User: I have a nanobody designed against the chemotaxis protein CheW from Eubacteriales. How does it sit on its target?

Target sequence: MRDEQVVIFQMGVEQYAVPMSAVREIIVPPQIRSVPNAKGHVRGIISLRTKVITVLNLAQLLKLDSISSVTELQRRIVVLEDKEVLLGIEVDEVKEVLDIARYELEPPPAAVGRETFLDGILNLGERLILMLNVPALFAS

Starting design: QVQLQESGGGLVQPGGSLRLSCAASGTSLGYVDMGWYRQAPGKERELVASIFYDIGPSYAESVEGRFTISRDNVKNTLYLQMNSLKPEDTAMYYCRDSYDDSWGQGTQVTVSS

Structure prediction before any mutation:
Amino acid sequence: MRDEQVVIFQMGVEQYAVPMSAVREIIVPPQIRSVPNAKGHVRGIISLRTKVITVLNLAQLLKLDSISSVTELQRRIVVLEDKEVLLGIEVDEVKEVLDIARYELEPPPAAVGRETFLDGILNLGERLILMLNVPALFAS
Amino acid sequence: QVQLQESGGGLVQPGGSLRLSCAASGTSLGYVDMGWYRQAPGKERELVASIFYDIGPSYAESVEGRFTISRDNVKNTLYLQMNSLKPEDTAMYYCRDSYDDSWGQGTQVTVSS
């Protein structure tokens, strides 16, 4: 059941998803501290209780336009976990949980330069949802 | 479909408590991102607390430890329990889900010494 659920979130005009099993926490964004000389796709770090967590600039990593139709008010940090390592992604808006058991994951377009970070596309007819490759985010 | 109606505000002394309610009709609250927001006079609206599915809640630093967001799926109602209230908590409070495209009227909380 849980392996068939995804968290859907907004980045610009596109919808993305991660498996529910990869999500540790979704938080109201605290102040993100800049890190000198960090990679360009690193937004900064946050302190969550006793842990320091790197937050990615997902828009830069995916080479998206920086313009968002959603205000800062709706932004969240989604804290992902892989093999006990934590990673934050700042998203424009968290939307919903979706059960994807009845949908097929289609291959991502090879031409867009972000296929490294996508596991595929969920086609719901009137909407397309881009499934993120969570291990690839951790390896970035 | 989803209509959200805030209630439970009022006048309270510093150190007091209030419980805000957000009644929903239509779509179930359990599958979308829900939040409580507030706007004090002369200030911008701010996110106070959020809750999403069965992932635990999150709070703005200014209210953590004093406010508790919760959800009753049987009553289809979102709550904000506000304890240890301070004058700076005085604001109009709003609930909103991830699919709302406008703000309701809200419910006024006034903390006055």
């Amino acid at each position: 059941m849980r392996d068939e659920q995804v968290v859907i979130f907004q980045m610009g005009v596109e919808q993305y998803a991660v498996p529910m099993s990869a999500v540790r926490e979704i938080i109201v964004p605290p102040q993100i501290r800049s890190v000198p000389n960090a990679k360009g796709h690193v937004r900064g770090i946050i302190s969550l209780r006793t842990k320091v967590i790197t937050v990615l600039n997902l828009a830069q990593l995916l080479k998206l336009d920086s313009i968002s139709s959603v205000t800062e008010l709706q932004r969240r940090i989604v804290v992902l976990e892989d093999k006990e390592v934590l990673l934050g992604i700042e998203v424009d808006e968290v939307k919903e949980v979706l059960d994807i058991a009845r949908y097929e994951l289609e291959p991502p377009p090879a031409a867009v330069g972000r296929e490294t970070f996508l596991d595929g596309i969920l086609n719901l007819g009137e909407r397309l949802i881009l499934m993120l490759n969570v291990p690839a985010l951790f390896a970035s | 479909q989803v209509q959200l109606q805030e209630s439970g505000g009022g006048l309270v002394q510093p150190g007091g408590s209030l419980r805000l309610s957000c009644a929903a009709s239509g779509t179930s609250l359990g599958y979308v991102d829900m939040g409580w927001y507030r706007q004090a006079p002369g200030k911008e609206r701010e996110l106070v607390a959020s809750i999403f599915y069965d992932i635990g809640p999150s709070y703005a630093e200014s209210v953590e430890g004093r406010f508790t967001i919760s959800r009753d799926n049987v009553k289809n109602t979102l709550y904000l329990q506000m304890n240890s209230l301070k004058p700076e908590d005085t604001a109009m409070y709003y609930c909103r889900d991830s699919y709302d495209d406008s703000w309701g009227q809200g419910t006024q909380v006034t903390v006055s010494s």

Model: It lies across several CheW strands and a nearby helix. Numbering residues sequentially along each chain, the binder's CDR2 residues F52, Y53 and I55 cover a largely hydrophobic patch that includes the target's V7, M20, I26 and V97. CDR1 and CDR3 form hydrogen bonds along the target strand from K95 to V97, while framework residues Y37, R45 and W103 meet the target's L73. Every structure and binding effect here comes from computation, not measurement.

User: Taking this as the working design, what does F to V at position 52 do?

Model: The original ring nestles among the target's V7, I26, V94, E96 and V97. With valine, computed binding goes down sharply, and the variant has no reliable pose. Valine is probably too short to fill that hollow.

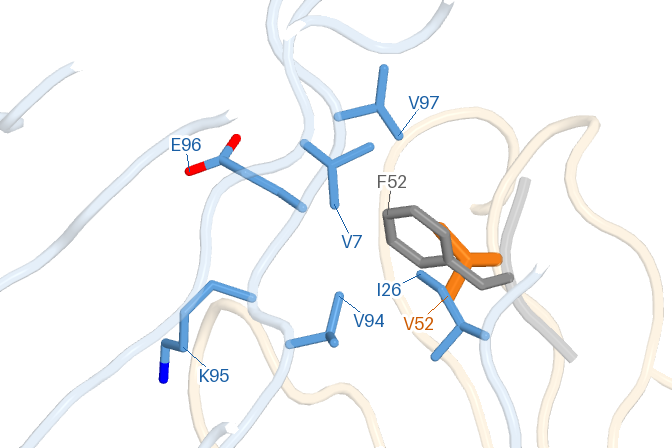
F to V at position 52 beside the target's V7, I26, V94 and V97, with the old side chain gray, the new one orange and target residues blue. These views use one predicted model apiece and draw its polar contacts as dashes; the text counts only contacts that most of the models share.

User: What about D to L at position 33, S to T at position 50 and Y to I at position 59?

Model: D33 forms a salt bridge with the target's R76, touches V94 and pairs its backbone with K95. S50 grazes the target's V28 and R76, and Y59 grazes V28. Computed binding goes far down, leaving the pose uncertain. Leucine cannot make the salt bridge, but the three mutations share the result.

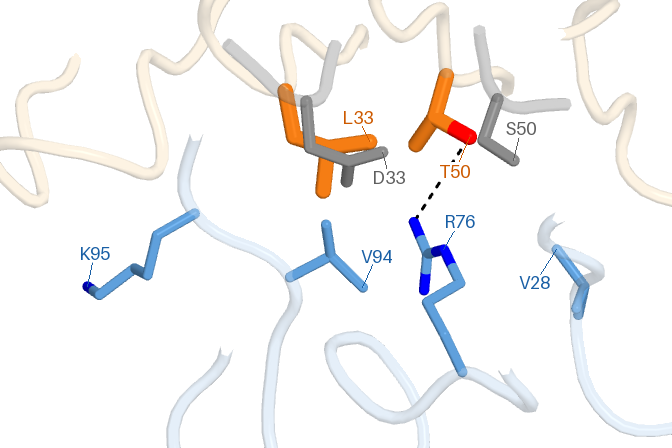
D to L at position 33 and S to T at position 50, near the target's V28, R76, V94 and K95.

User: And Y to Q at position 53?

Model: Y53 hydrogen-bonds to the target's Q5 and rests against M20 and V97. The mutation sends computed binding steeply down, and no dependable complex emerges. Glutamine can still form hydrogen bonds, so the missing piece may be the ring's broad hydrophobic face.

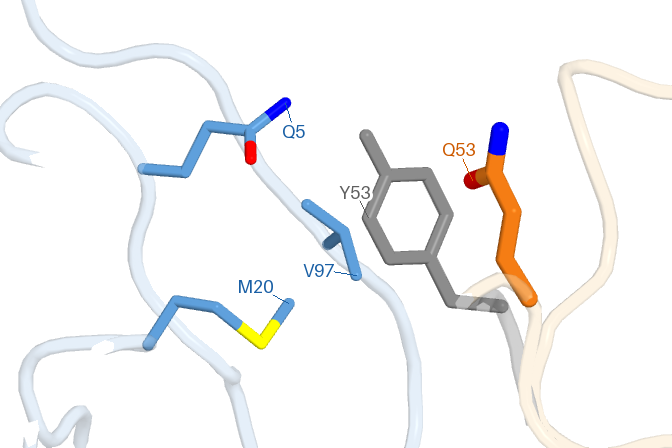
Y to Q at position 53, overlaid on the working design's pose, with the target's Q5, M20 and V97.

User: How about I to L at position 55, S to V at position 58 and Y to L at position 99?

Model: I55 contacts the target's M20, V23, E25 and I26. S58 lies against the target's I27 and V28, hydrogen-bonding to the V28 backbone, and Y99 meets K95 and hydrogen-bonds to E96. Computed binding goes down heavily, with the placement unresolved. Two hydrogen-bonding hydroxyls disappear together, though neither can be singled out.

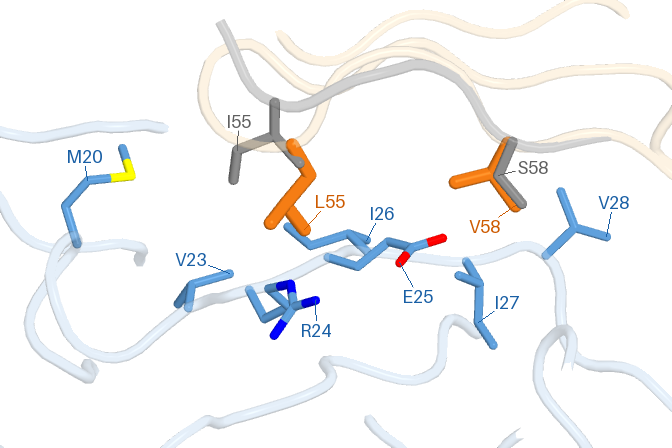
I to L at position 55 and S to V at position 58, overlaid on the working design's pose, beside the target's M20 and V23 through V28.

User: What happens with D to F at position 54?

Model: D54 makes a salt bridge with the target's R2. Computed binding goes down by a wide margin, and the pose becomes doubtful. Besides removing the charge, phenylalanine may crowd this part of CDR2.

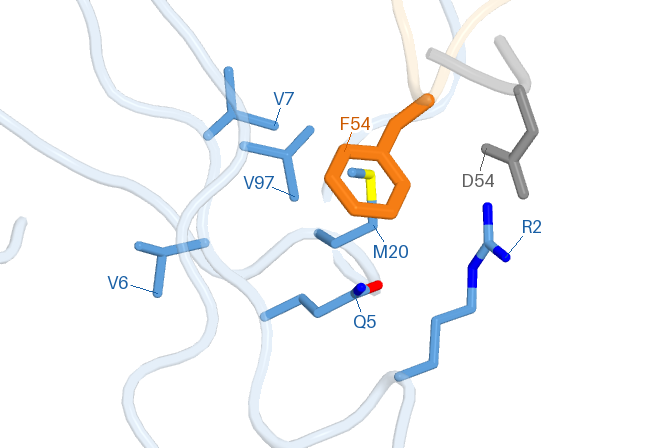
D to F at position 54, overlaid on the working design's pose, near the target's R2, Q5, V7 and M20.

User: Consider S to R at position 58, Y to F at position 59 and S to R at position 98.

Model: S58 and Y59 sit by the target's V28, and S98 hydrogen-bonds with K95. Together these take computed binding far down, without a settled pose. Long, positive side chains could be awkward near the target's R76 and K95, but that is only an inference.

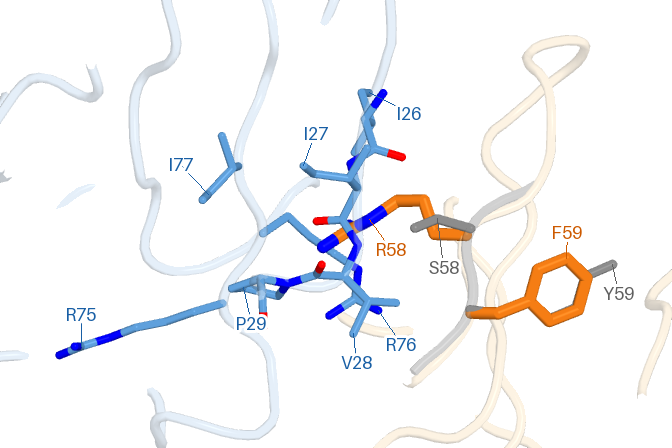
S to R at position 58 and Y to F at position 59, overlaid on the working design's pose, with the target's I27, V28, R75 and R76.

User: What of Y to L at position 31, I to V at position 55 and Y to F at position 59?

Model: Y31 pairs its backbone with the target's V97, I55 covers M20 and V23, and Y59 only brushes V28. Computed binding goes down markedly, and no trustworthy arrangement appears. Valine might leave the hydrophobic patch underfilled, although the other mutations could matter as much.

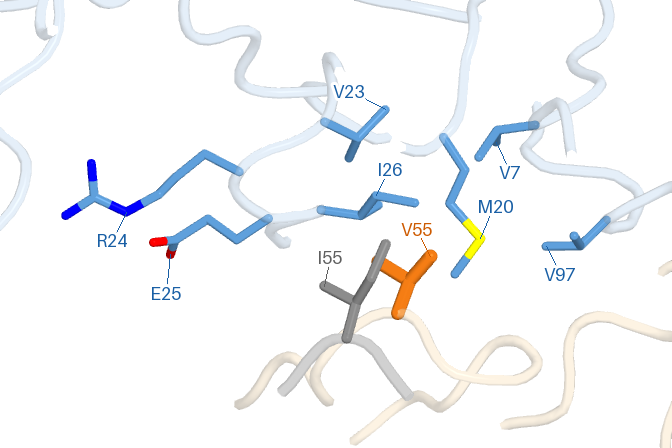
I to V at position 55, among the target's M20, V23, E25 and I26.

User: Suppose we take D to S at position 54, S to T at position 98 and Y to E at position 99.

Model: The original residues engage the target's R2, K95 and E96, respectively. Down goes computed binding, a long way, and the docking is uncertain. Glutamate could repel the target's E96, though its effect is mixed with the other two.

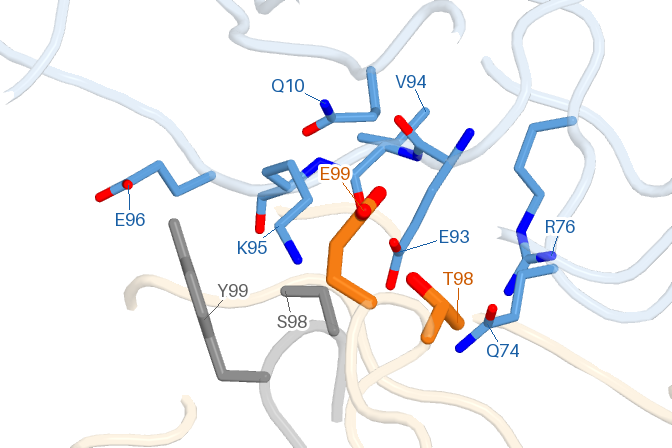
Y to E at position 99 and S to T at position 98, overlaid on the working design's pose, near the target's E93, K95 and E96.

User: And F to L at position 52, S to L at position 58 and Y to L at position 59?

Model: F52 occupies the hollow by the target's I26 and V94, while S58 and Y59 border V28. The result is computed binding that goes sharply down, with no credible pose. Losing the F52 ring is a plausible cause, given the valine variant, but is not isolated here.

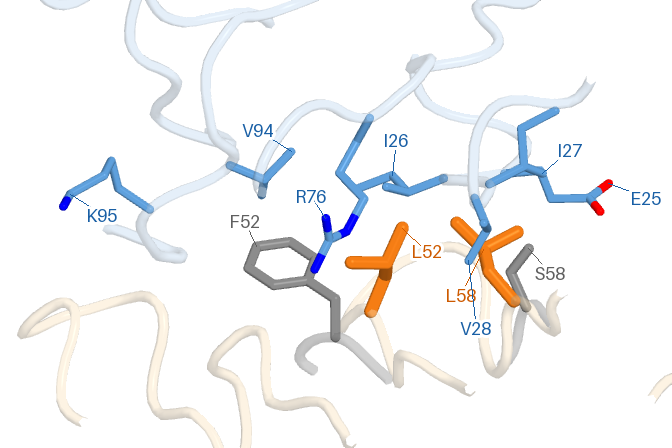
F to L at position 52 and S to L at position 58, overlaid on the working design's pose, with the target's I26, V28 and V94.

User: What about Y to W at position 31, D to E at position 33 and S to E at position 50?

Model: Y31 and D33 pair with the target's V97 and K95, and both D33 and S50 lie by its R76. Computed binding goes down greatly, and the pose is unclear. All three side chains grow, so crowding may outweigh any attraction to R76.

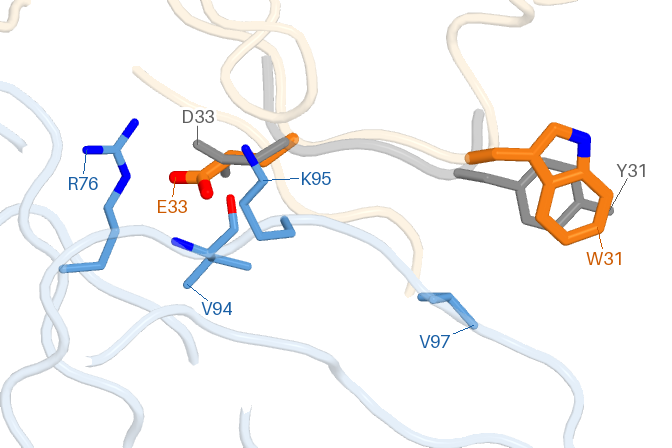
Y to W at position 31 and D to E at position 33, overlaid on the working design's pose, beside the target's R76, K95 and V97.

User: How do D to T at position 33, Y to G at position 53 and I to F at position 55 fare?

Model: D33 holds the target's R76, Y53 reaches Q5 and V97, and I55 lies on M20 and V23. This combination drives computed binding far down and yields no firm placement. Glycine removes a ring that already seemed important, which could mask what the other mutations do.

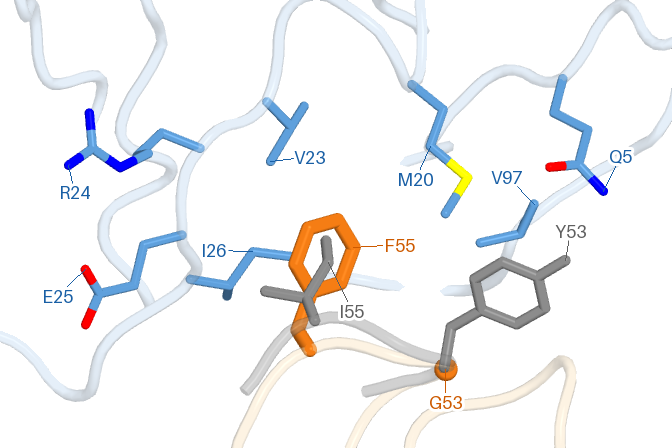
I to F at position 55 and Y to G at position 53, near the target's Q5, M20, V23 and V97.

User: What does F to W at position 52 do?

Model: F52 is surrounded by the target's V7, I26, V94, E96 and V97. With tryptophan, computed binding goes down steeply and the pose is unreliable. Since both smaller and larger replacements fare poorly, the hollow seems closely matched to phenylalanine.

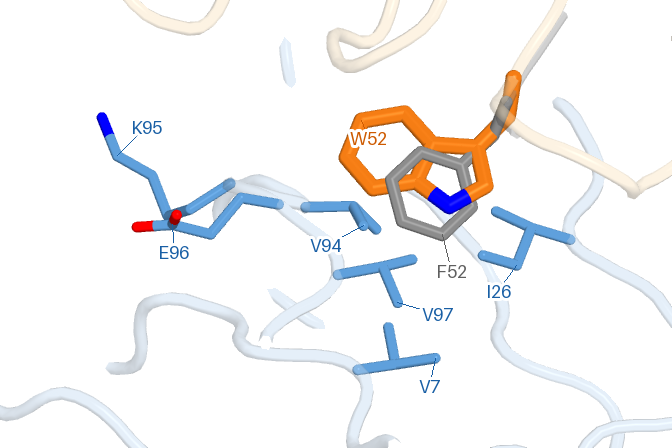
F to W at position 52, among the target's V7, I26, V94 and V97.

User: And S to Y at position 50?

Model: S50 makes only glancing contact with the target's V28 and R76. Computed binding goes down substantially, with no convincing pose. A lightly touching residue need not have room to grow, and tyrosine probably does not fit.

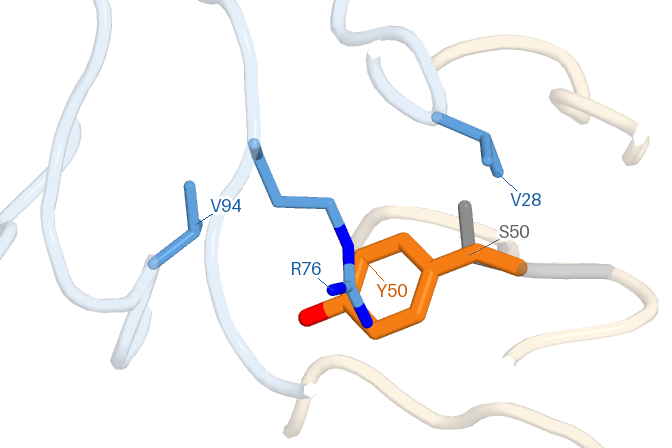
S to Y at position 50, overlaid on the working design's pose, with the target's V28, R76 and V94.

User: What about D to G at position 54?

Model: This is the aspartate paired with the target's R2. Computed binding goes down, though less than with phenylalanine. Glycine just brushes the target's M20, and the neighboring Y53 loses its hydrogen bond to Q5 and its contact with M20. A more flexible loop may position Y53 less well.

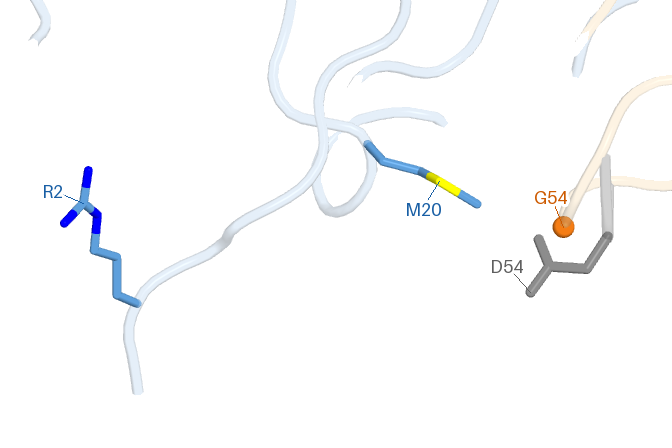
D to G at position 54, with the target's R2 and M20.

User: What about I to F at position 55 by itself?

Model: I55 touches the target's M20, V23, E25 and I26. Computed binding goes up, and this becomes the working design. Phenylalanine keeps M20, V23 and I26, drops E25 and reaches V7 and R24, probably covering the hydrophobic patch more fully. The binder's D54 loses its salt bridge to R2, so that pairing appears dispensable. The earlier setback with F55 likely came from its companion mutations.

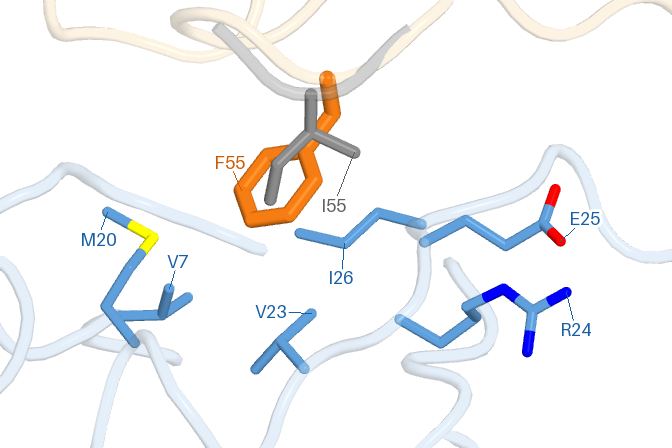
I to F at position 55, against the target's V7, M20, V23, R24 and I26.

User: With F55 in place, what does D to T at position 33 do?

Model: Here D33 forms its salt bridge with the target's R76 and touches V94. Computed binding goes far down, and the pose is no longer secure. In this setting, threonine apparently cannot make up for the lost charge pair.

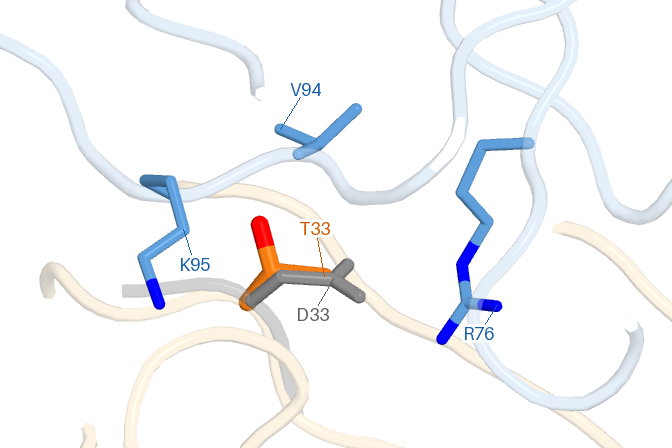
D to T at position 33, overlaid on the working design's pose, near the target's R76, V94 and K95.

User: And Y to L at position 99?

Model: Y99 lies against the target's K95 and E96 and hydrogen-bonds to E96. Leucine brings computed binding down sharply, leaving the placement in doubt. These long, charged target side chains probably suit a flat ring with a polar tip better.

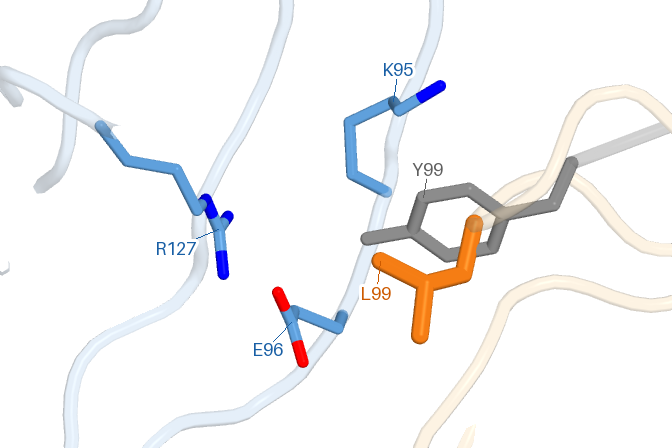
Y to L at position 99, with the target's K95, E96 and R127.

User: What about S to N at position 28, D to T at position 33 and S to I at position 58?

Model: The binder's S28 has no lasting target contact. D33 meets the target's R76 and V94, and S58 touches I27 and hydrogen-bonds to the V28 backbone. Computed binding goes up, and all three mutations join the working design.

N28 still makes no regular contact. T33 hydrogen-bonds to the backbones of the target's V94 and K95, while I58 lies against I27 and V28 without serine's hydrogen bond. The binder's R96 gains a salt bridge to the target's E93 and contact with Q74. Meanwhile, framework Y37 loses its hydrogen bond to the target's R76, and L47 leaves V28 and R76. Because T33 fares badly alone, its companions seem to enable a rearranged interface, but none earns individual credit.

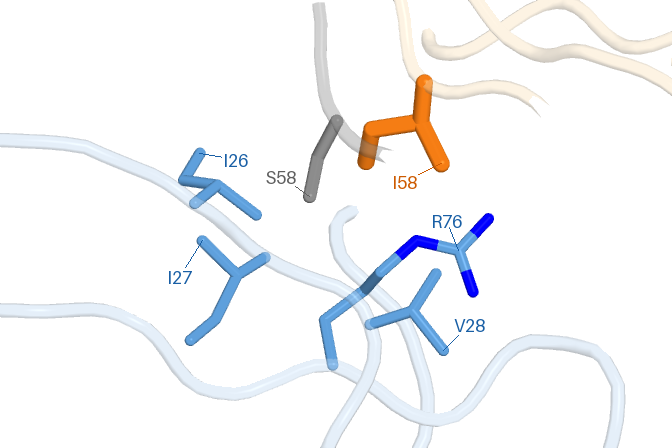
S to I at position 58, beside the target's I26, I27, V28 and R76.

User: Which design is best overall?

Model: The one carrying N28, T33, F55 and I58, whose computed binding is far above the start and whose interface is predicted with confidence.

Final design: QVQLQESGGGLVQPGGSLRLSCAASGTNLGYVTMGWYRQAPGKERELVASIFYDFGPIYAESVEGRFTISRDNVKNTLYLQMNSLKPEDTAMYYCRDSYDDSWGQGTQVTVSS

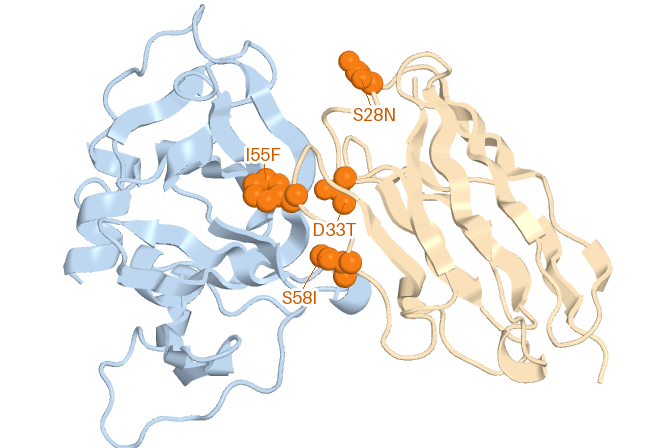
The whole final complex, with the target pale blue, the binder pale orange and side chains that differ from the start as orange spheres.

User: So what does CheW want from a binder?

Model: The predictions favor aromatic side chains over its hydrophobic patch: the binder's F52 in the hollow by I26 and V94, Y53 against M20 and V97 with a hydrogen bond to Q5, and F55 over M20, V23 and I26.

They also favor hydrogen bonds along the target's V94 to V97 strand from the binder's Y31, T33 and S98, with Y99 against E96 and the binder's R96 pairing with E93. Around the edge, the binder's I58 covers I27 and V28, its small S50 hydrogen-bonds to R76, and its Y37 and R45 meet L73.

The predictions argue against resizing F52, removing the rings at binder positions 53 or 99, adding bulk at 50, or putting glycine or phenylalanine at 54. Threonine at 33 is favored only alongside N28 and I58, so those mutations are best kept together.